The target is the InsA N-terminal zinc ribbon domain-containing protein from bacteria.

Target sequence: MLTCPSCKATHIVKYGKTRTGTQNYKCRECGRRFVEQPTKKYISQETWAQVDKLLKEKLSLRGIARVTGISGTWLQHYVNGLYAQQRL

Starting minibinder: SPAPENMRKFERLMEAFAQRNFDEARRVLRELEAENPGEAALFYLIQVLFDLVRALDEGDDEQADFALEKLREIAEADPDMKELYEFFERLVNQ

Every structure and every change in binding described here comes from prediction, not measurement.

The first trial evaluates F17V, and this binder is predicted to bind about as strongly as the starting design. The mutation trades an aromatic ring in helix 1 for a small branched side chain. Neither version can be placed reliably on the target, so there are no contacts to compare, and the start remains the incumbent, the best design so far.

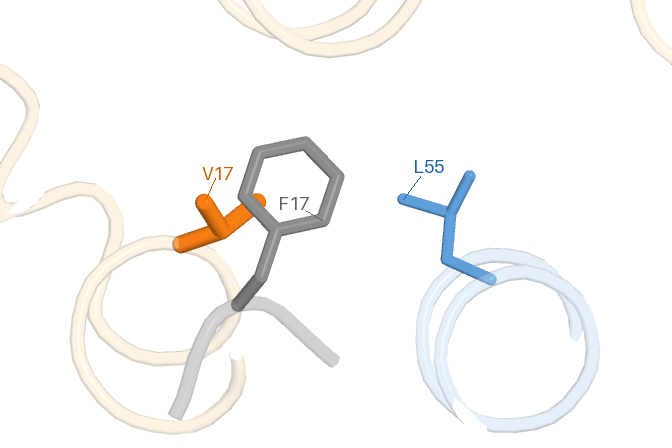
F17V near the target's Leu55, with the old side chain in gray, the new one in orange and the target residue in blue. Here and below, any dashes link polar atoms that lie close in one sampled model; the text counts only contacts that most of the models share.

Next comes D61E, which is computed to be roughly equivalent to the incumbent. Lengthening this acidic side chain in helix 4 still leaves the binder without a definite docking position, and the mutation is dropped.

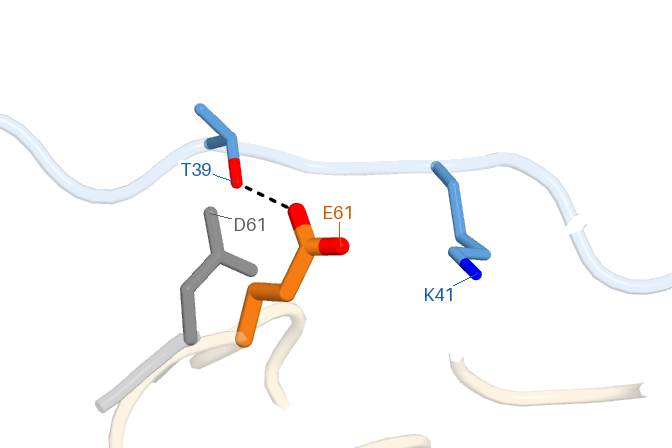
D61E with the target's Thr39 and Lys41.

Against the incumbent, E62A likely wins on predicted binding, and by a wide margin. The binder now settles into a defined pose, with its Ala62 in helix 4 tucked against the target's Asn24, Arg33 and Phe34. A methyl group seems to fit where a long, charged glutamate could not. This variant becomes the incumbent.

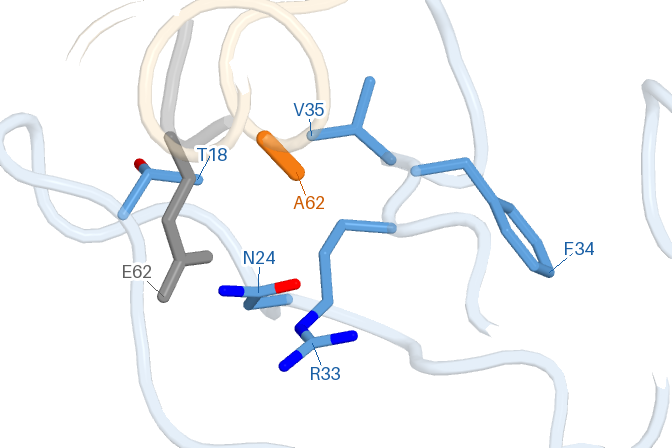
E62A among the target's Thr18, Asn24, Arg33, Phe34 and Val35.

The outcome of D61E, tried on this new background, is no real change in predicted binding. The binder's Asp61 rests against the target's Thr18, while the longer Glu61 reaches both Thr18 and Thr20 and hydrogen bonds to each. Those bonds may only repay the cost of pulling a carboxylate away from water. The incumbent stays.

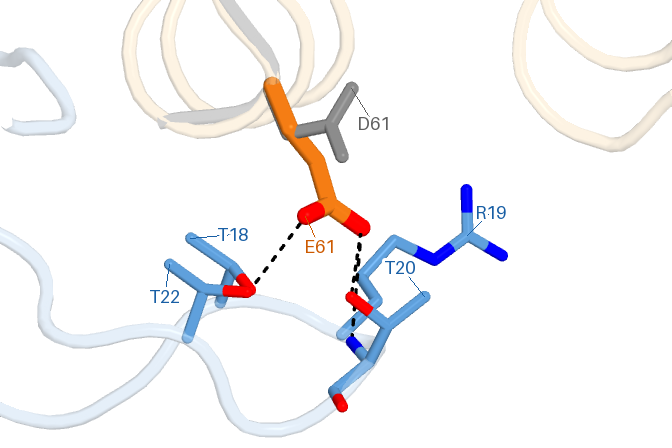
D61E beside the target's Thr18, Arg19, Thr20 and Thr22.

Against the target, V53P/D65V/D78E makes for a far worse binder in the prediction. In the incumbent, Val53 meets the target's Trp48 and Val51, Asp65 hydrogen bonds to the backbone of target Arg19, and Asp78 lies against target Trp74. The variant has no dependable pose. Proline inside helix 3 is a natural suspect, since it cannot donate a backbone hydrogen bond, but the three effects cannot be separated.

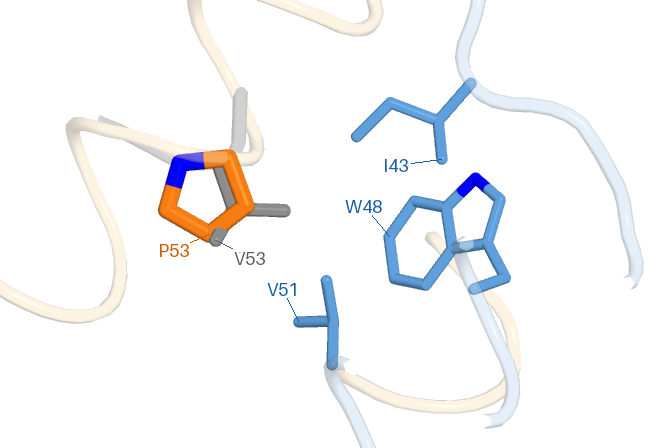
V53P overlaid on the earlier pose, with the target's Ile43, Trp48 and Val51.

A41M/F66L/L91F is predicted to render the binder less potent. Its Ala41 sits against the target's Leu75 and Gln76, whereas Met41 finds no lasting partner. Binder Leu66 keeps the contact with target Arg33, and Phe91 adds target Ile43 to the Thr47 contact that leucine already makes. The pose also shifts, taking binder Met14 off target Leu55, and binder Phe17 and Phe22 off target Trp48. That lost hydrophobic packing may outweigh the gains, and the set is discarded.

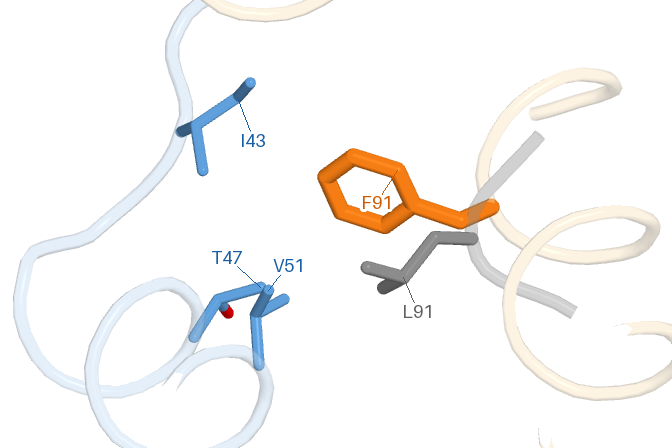
L91F with the target's Ile43, Thr47 and Val51.

The next trial evaluates A18S/D61E/D65E, and this binder is expected to bind more strongly than the incumbent. Where the binder's Ala18 only grazes target Asp52, Ser18 hydrogen bonds to the target's Asp52 and Lys56 and makes a backbone hydrogen bond with Trp48. Binder Glu61 again bonds to target Thr18 and Thr20. Binder Glu65 keeps aspartate's hold on target Arg19 and also reaches Thr18. D61E alone was neutral, which hints that the other mutations or the combination matter. All three pass into the new incumbent.

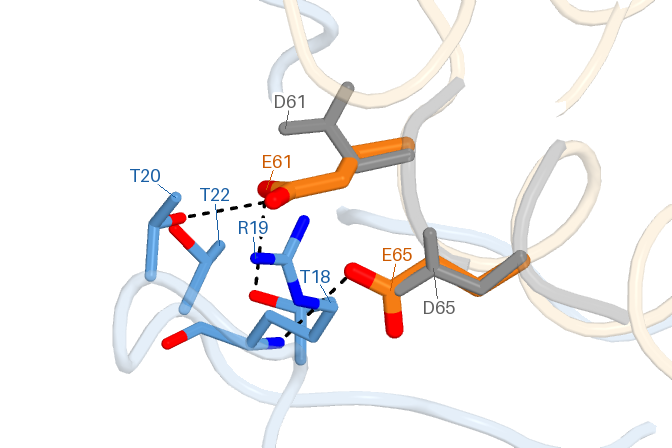
D61E and D65E alongside the target's Thr18, Arg19, Thr20 and Thr22.

With that incumbent as the reference, A40G/E65D/E73G is computed to be far worse. Beforehand, binder Ala40 skims the target's Gln76, Val79 and Asn80, binder Glu65 engages target Thr18 and Arg19, and binder Glu73 has a backbone hydrogen bond with target Tyr78. Afterward, no trustworthy pose emerges. Aspartate at position 65 was compatible with docking earlier, so suspicion falls on the two glycines, which tend to loosen helices.

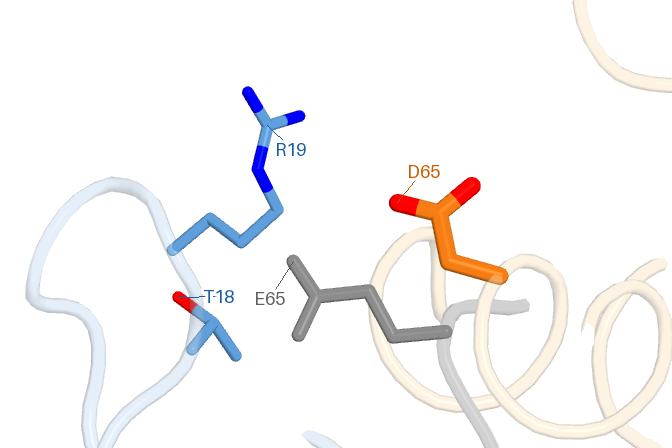
E65D overlaid on the earlier pose, with the target's Thr18 and Arg19.

On its own, A40G likely loses heavily to the incumbent on predicted binding. Removing one methyl group is enough to leave the docking uncertain, even though binder Ala40 hardly touches the target. Its role is probably structural, with alanine steadying helix 3 where flexible glycine does not. This mutation could account for the previous result, though that does not clear the other two.

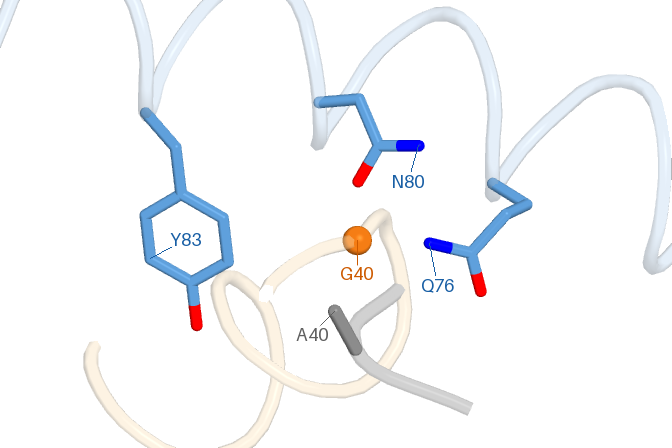
A40G overlaid on the earlier pose, with the target's Gln76, Asn80 and Tyr83.

The outcome of F66K is a large loss of modelled binding. The binder's Phe66 lies against target Arg33, but Lys66 holds no stable contact, plausibly because two positive charges avoid each other. New contacts appear elsewhere, while binder Asp60 loses its grip on the target's Arg32, Phe34 and Val35. Phenylalanine stays.

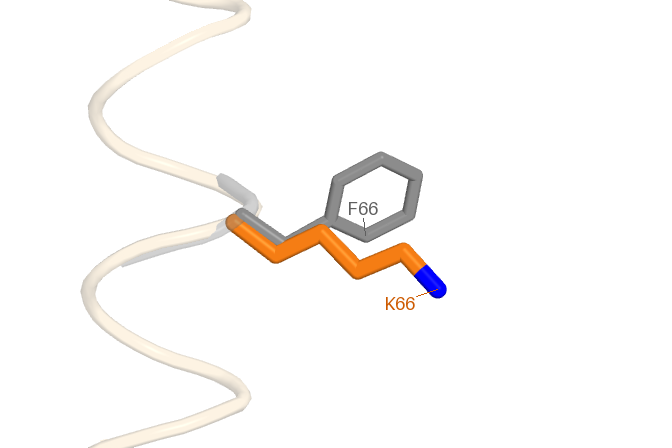
F66K with the old binder overlaid on the new pose and no target residue near enough to draw.

Against the target, D60E is predicted to make for a much worse binder. Asp60, in a binder loop, forms a salt bridge with target Arg32, leans on Phe34 and hydrogen bonds to the backbone of Val35. Glutamate keeps the salt bridge but gives up the other two contacts and meets target Pro38 instead. Since the charge is unchanged, the site appears to need aspartate's shorter reach.

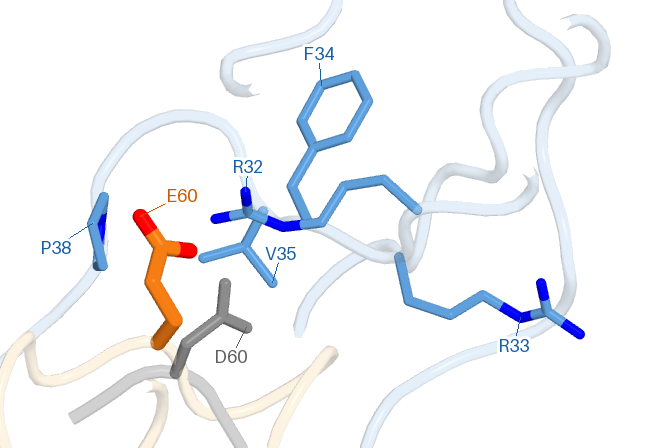
D60E with the target's Arg32, Arg33, Phe34, Val35 and Pro38.

A62V renders the binder far less potent in the model. The incumbent's Ala62 nestles against target Arg33 and Phe34, while valine touches target Asn24 instead. Its neighbors suffer too: binder Asp60 lets go of target Phe34 and Val35, and binder Glu61 loses its hydrogen bond to target Thr18. With both glutamate and valine faring poorly, this spot seems to have room only for a small side chain.

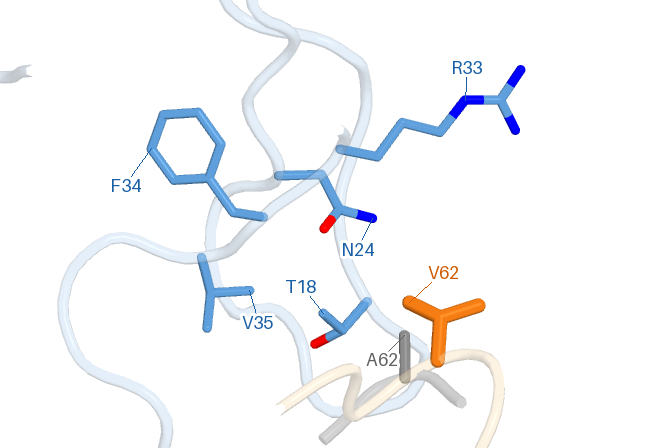
A62V among the target's Thr18, Asn24, Arg33, Phe34 and Val35.

The following trial evaluates F66D, and this binder is predicted to bind more weakly than the incumbent. Its Asp66 stays against target Arg33 and adds a salt bridge, while binder Gln63 trades a hydrogen bond to that arginine's backbone for one to target Arg32. The setback is smaller than with lysine, as the charges would suggest. Still, an exposed ion pair apparently cannot replace a broad aromatic face lying along the arginine.

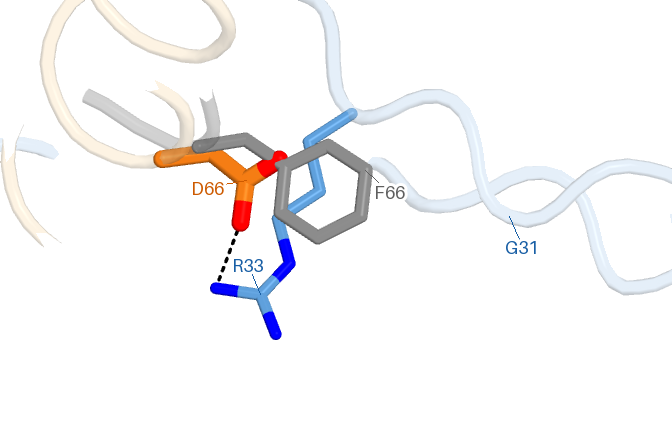
F66D beside the target's Gly31 and Arg33.

Compared with the incumbent, N93S comes out about equivalent in computed binding. The binder's Asn93, at the end of helix 5, hydrogen bonds to target Arg19, which the shorter serine only brushes. That bond seems to be worth little, perhaps because it is so near the chain's end. Asparagine is retained.

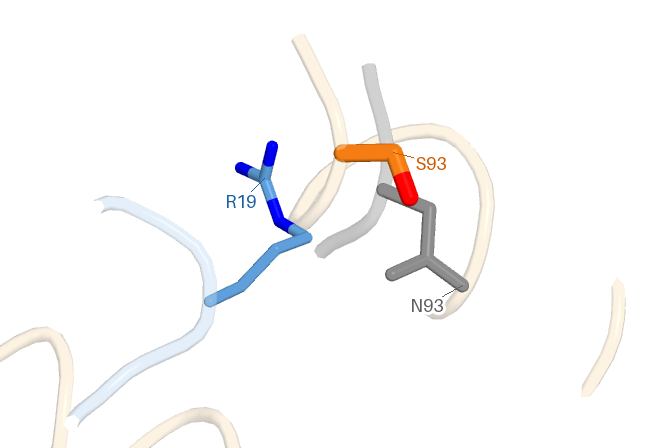
N93S with the target's Arg19.

Against the incumbent, E65W likely loses on predicted binding, and by a lot. The binder's Glu65 contacts target Thr18 and Arg19 and hydrogen bonds to the latter's backbone. Tryptophan keeps only the packing against that arginine, to which binder Asn93 also loses its hydrogen bond. This edge of the target appears to prefer a hydrogen bond acceptor, which both aspartate and glutamate supply, over a bulky ring.

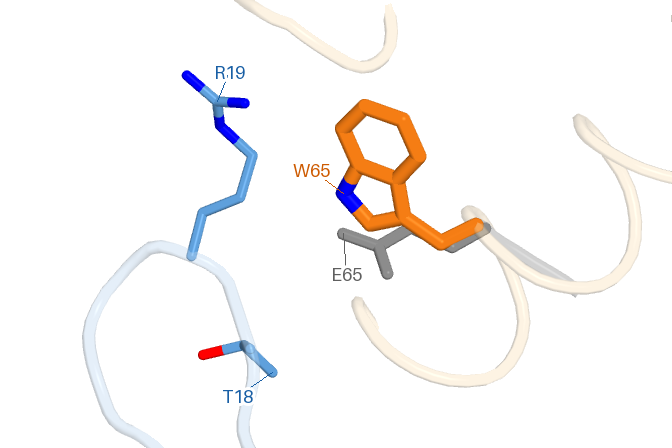
E65W next to the target's Thr18 and Arg19.

The outcome of Y44M/L56Q/F88L is a steep drop in expected binding. All three original binder residues cover hydrophobic parts of the target: Tyr44 sits on Val79 and Leu82, Leu56 on Ile43, and Phe88 on Val51 and Leu55. The variant cannot be docked with any certainty. Removing two rings and making a leucine polar could weaken the interface or the binder's own core, and no single mutation can be blamed.

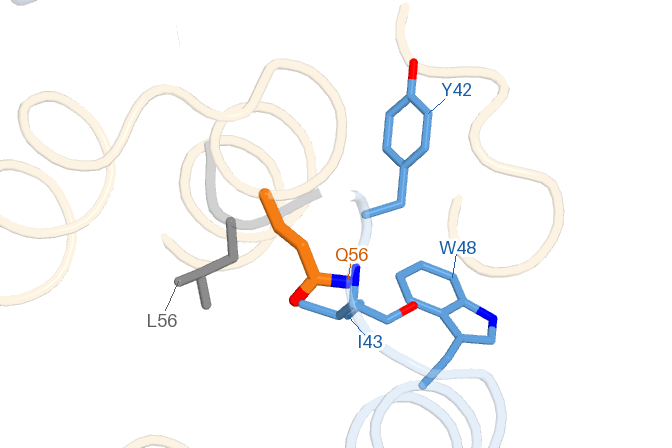
L56Q overlaid on the earlier pose, with the target's Tyr42, Ile43 and Trp48.

Against the target, D57F is predicted to make for a better binder. Asp57, in the binder's helix 3, makes only glancing contact with target Lys41, Tyr42 and Ile43, whereas phenylalanine packs against target Trp48. Replacing an underused charge with ring-to-ring contact is the likely benefit. Elsewhere, binder Arg20 forms a salt bridge with target Asp52 as binder Ser18 loses its bond to it, and binder Leu84 and Leu91 pick up target Lys58 and Ile43, respectively. This variant becomes the incumbent.

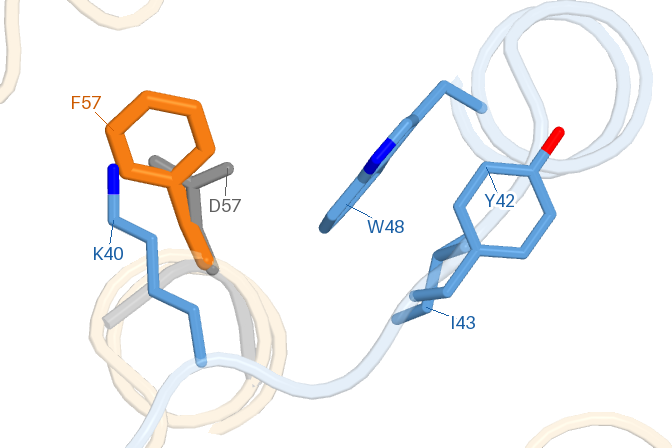
D57F with the target's Lys40, Tyr42, Ile43 and Trp48.

E58R is expected to render the binder much less potent. Its Glu58 lightly touches the target's Arg32, Pro38, Thr39 and Lys40, and arginine grazes only the lysine. The adjoining binder loop loses more: Gly59 drops its backbone pairing with target Thr39, and Asp60 comes away from target Phe34 and Val35. A positive charge in these already positive surroundings may push the loop aside, and the mutation is not kept.

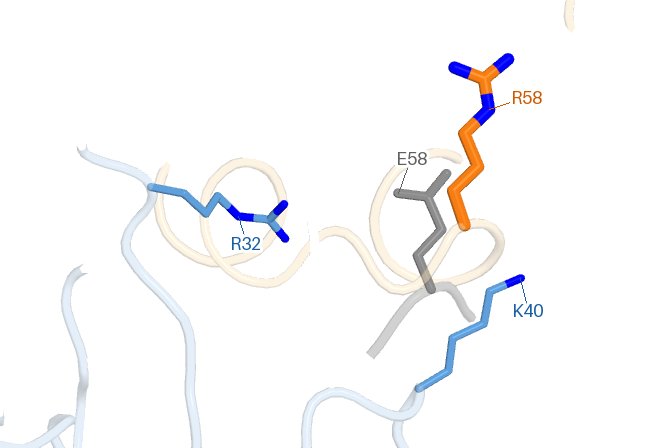
E58R near the target's Arg32 and Lys40.

Another trial evaluates L13I/V53T/E73G, and this binder is predicted to bind far more weakly than the incumbent. Binder position 13 has no consistent target contact either way. Val53 of the binder sits snugly on target Trp48 and Val51, while the similarly sized but polar threonine only skims them and Leu55. Binder Gly73 forfeits glutamate's hydrogen bond and packing with target Tyr78, and binder Leu56 slips off target Ile43. Weaker packing and a looser helix are both plausible causes, but this trial cannot tell them apart.

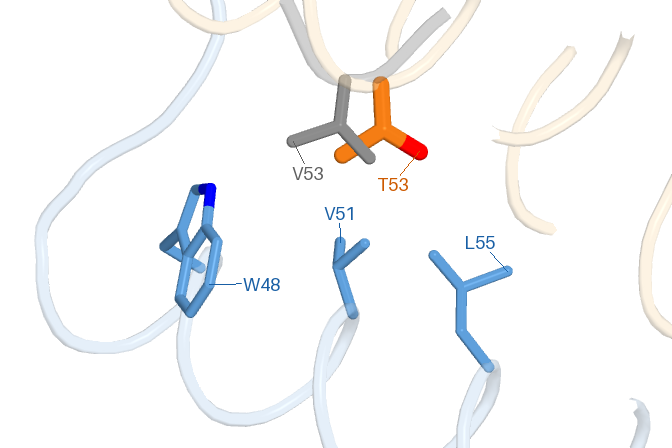
V53T with the target's Trp48, Val51 and Leu55.

The best design overall carries A18S/D57F/D61E/E62A/D65E. It has a confidently modelled interface and is predicted to bind far better than the start.

Final sequence: SPAPENMRKFERLMEAFSQRNFDEARRVLRELEAENPGEAALFYLIQVLFDLVRALFEGDEAQAEFALEKLREIAEADPDMKELYEFFERLVNQ

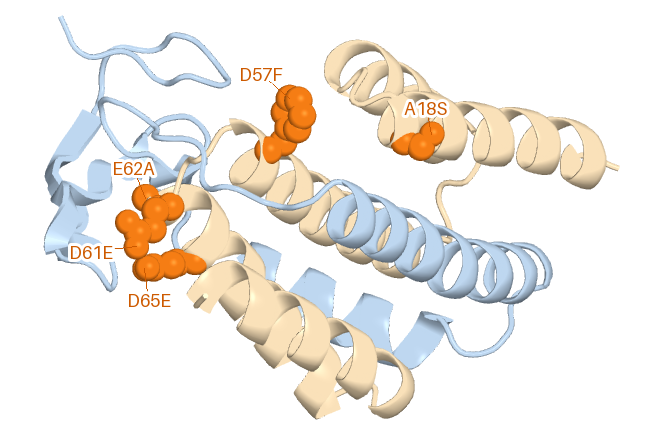
The final complex, with the target in pale blue, the binder in pale orange and the side chains that differ from the start as orange spheres.

Along the target's strands and nearby loops, the predictions favor a precise fit from binder positions 58 to 66. They call for a small alanine at 62, a short aspartate at 60 to engage target Arg32 and the Val35 backbone, and phenylalanine at 66 against target Arg33. An acidic side chain at 65 suits the backbone of target Arg19. Glutamates at 61 and 65 and serine at 18 are favored as a group, while position 93 accepts asparagine or serine.

On the target's helices, the predictions favor hydrophobic cover, most clearly binder Phe57 on target Trp48. In the final model, the binder's Met14, Leu49, Val53, Leu84 and Phe88 cover the target surface around Val51, Leu55 and Leu59, with binder Leu56 on target Ile43 and binder Tyr44 on target Val79 and Leu82, though none of these was tested alone. The changes to avoid, by the same predictions, are extra bulk at 60 or 62, tryptophan at 65, positive charge at 58 or 66, aspartate in place of the ring at 66, and glycine at 40.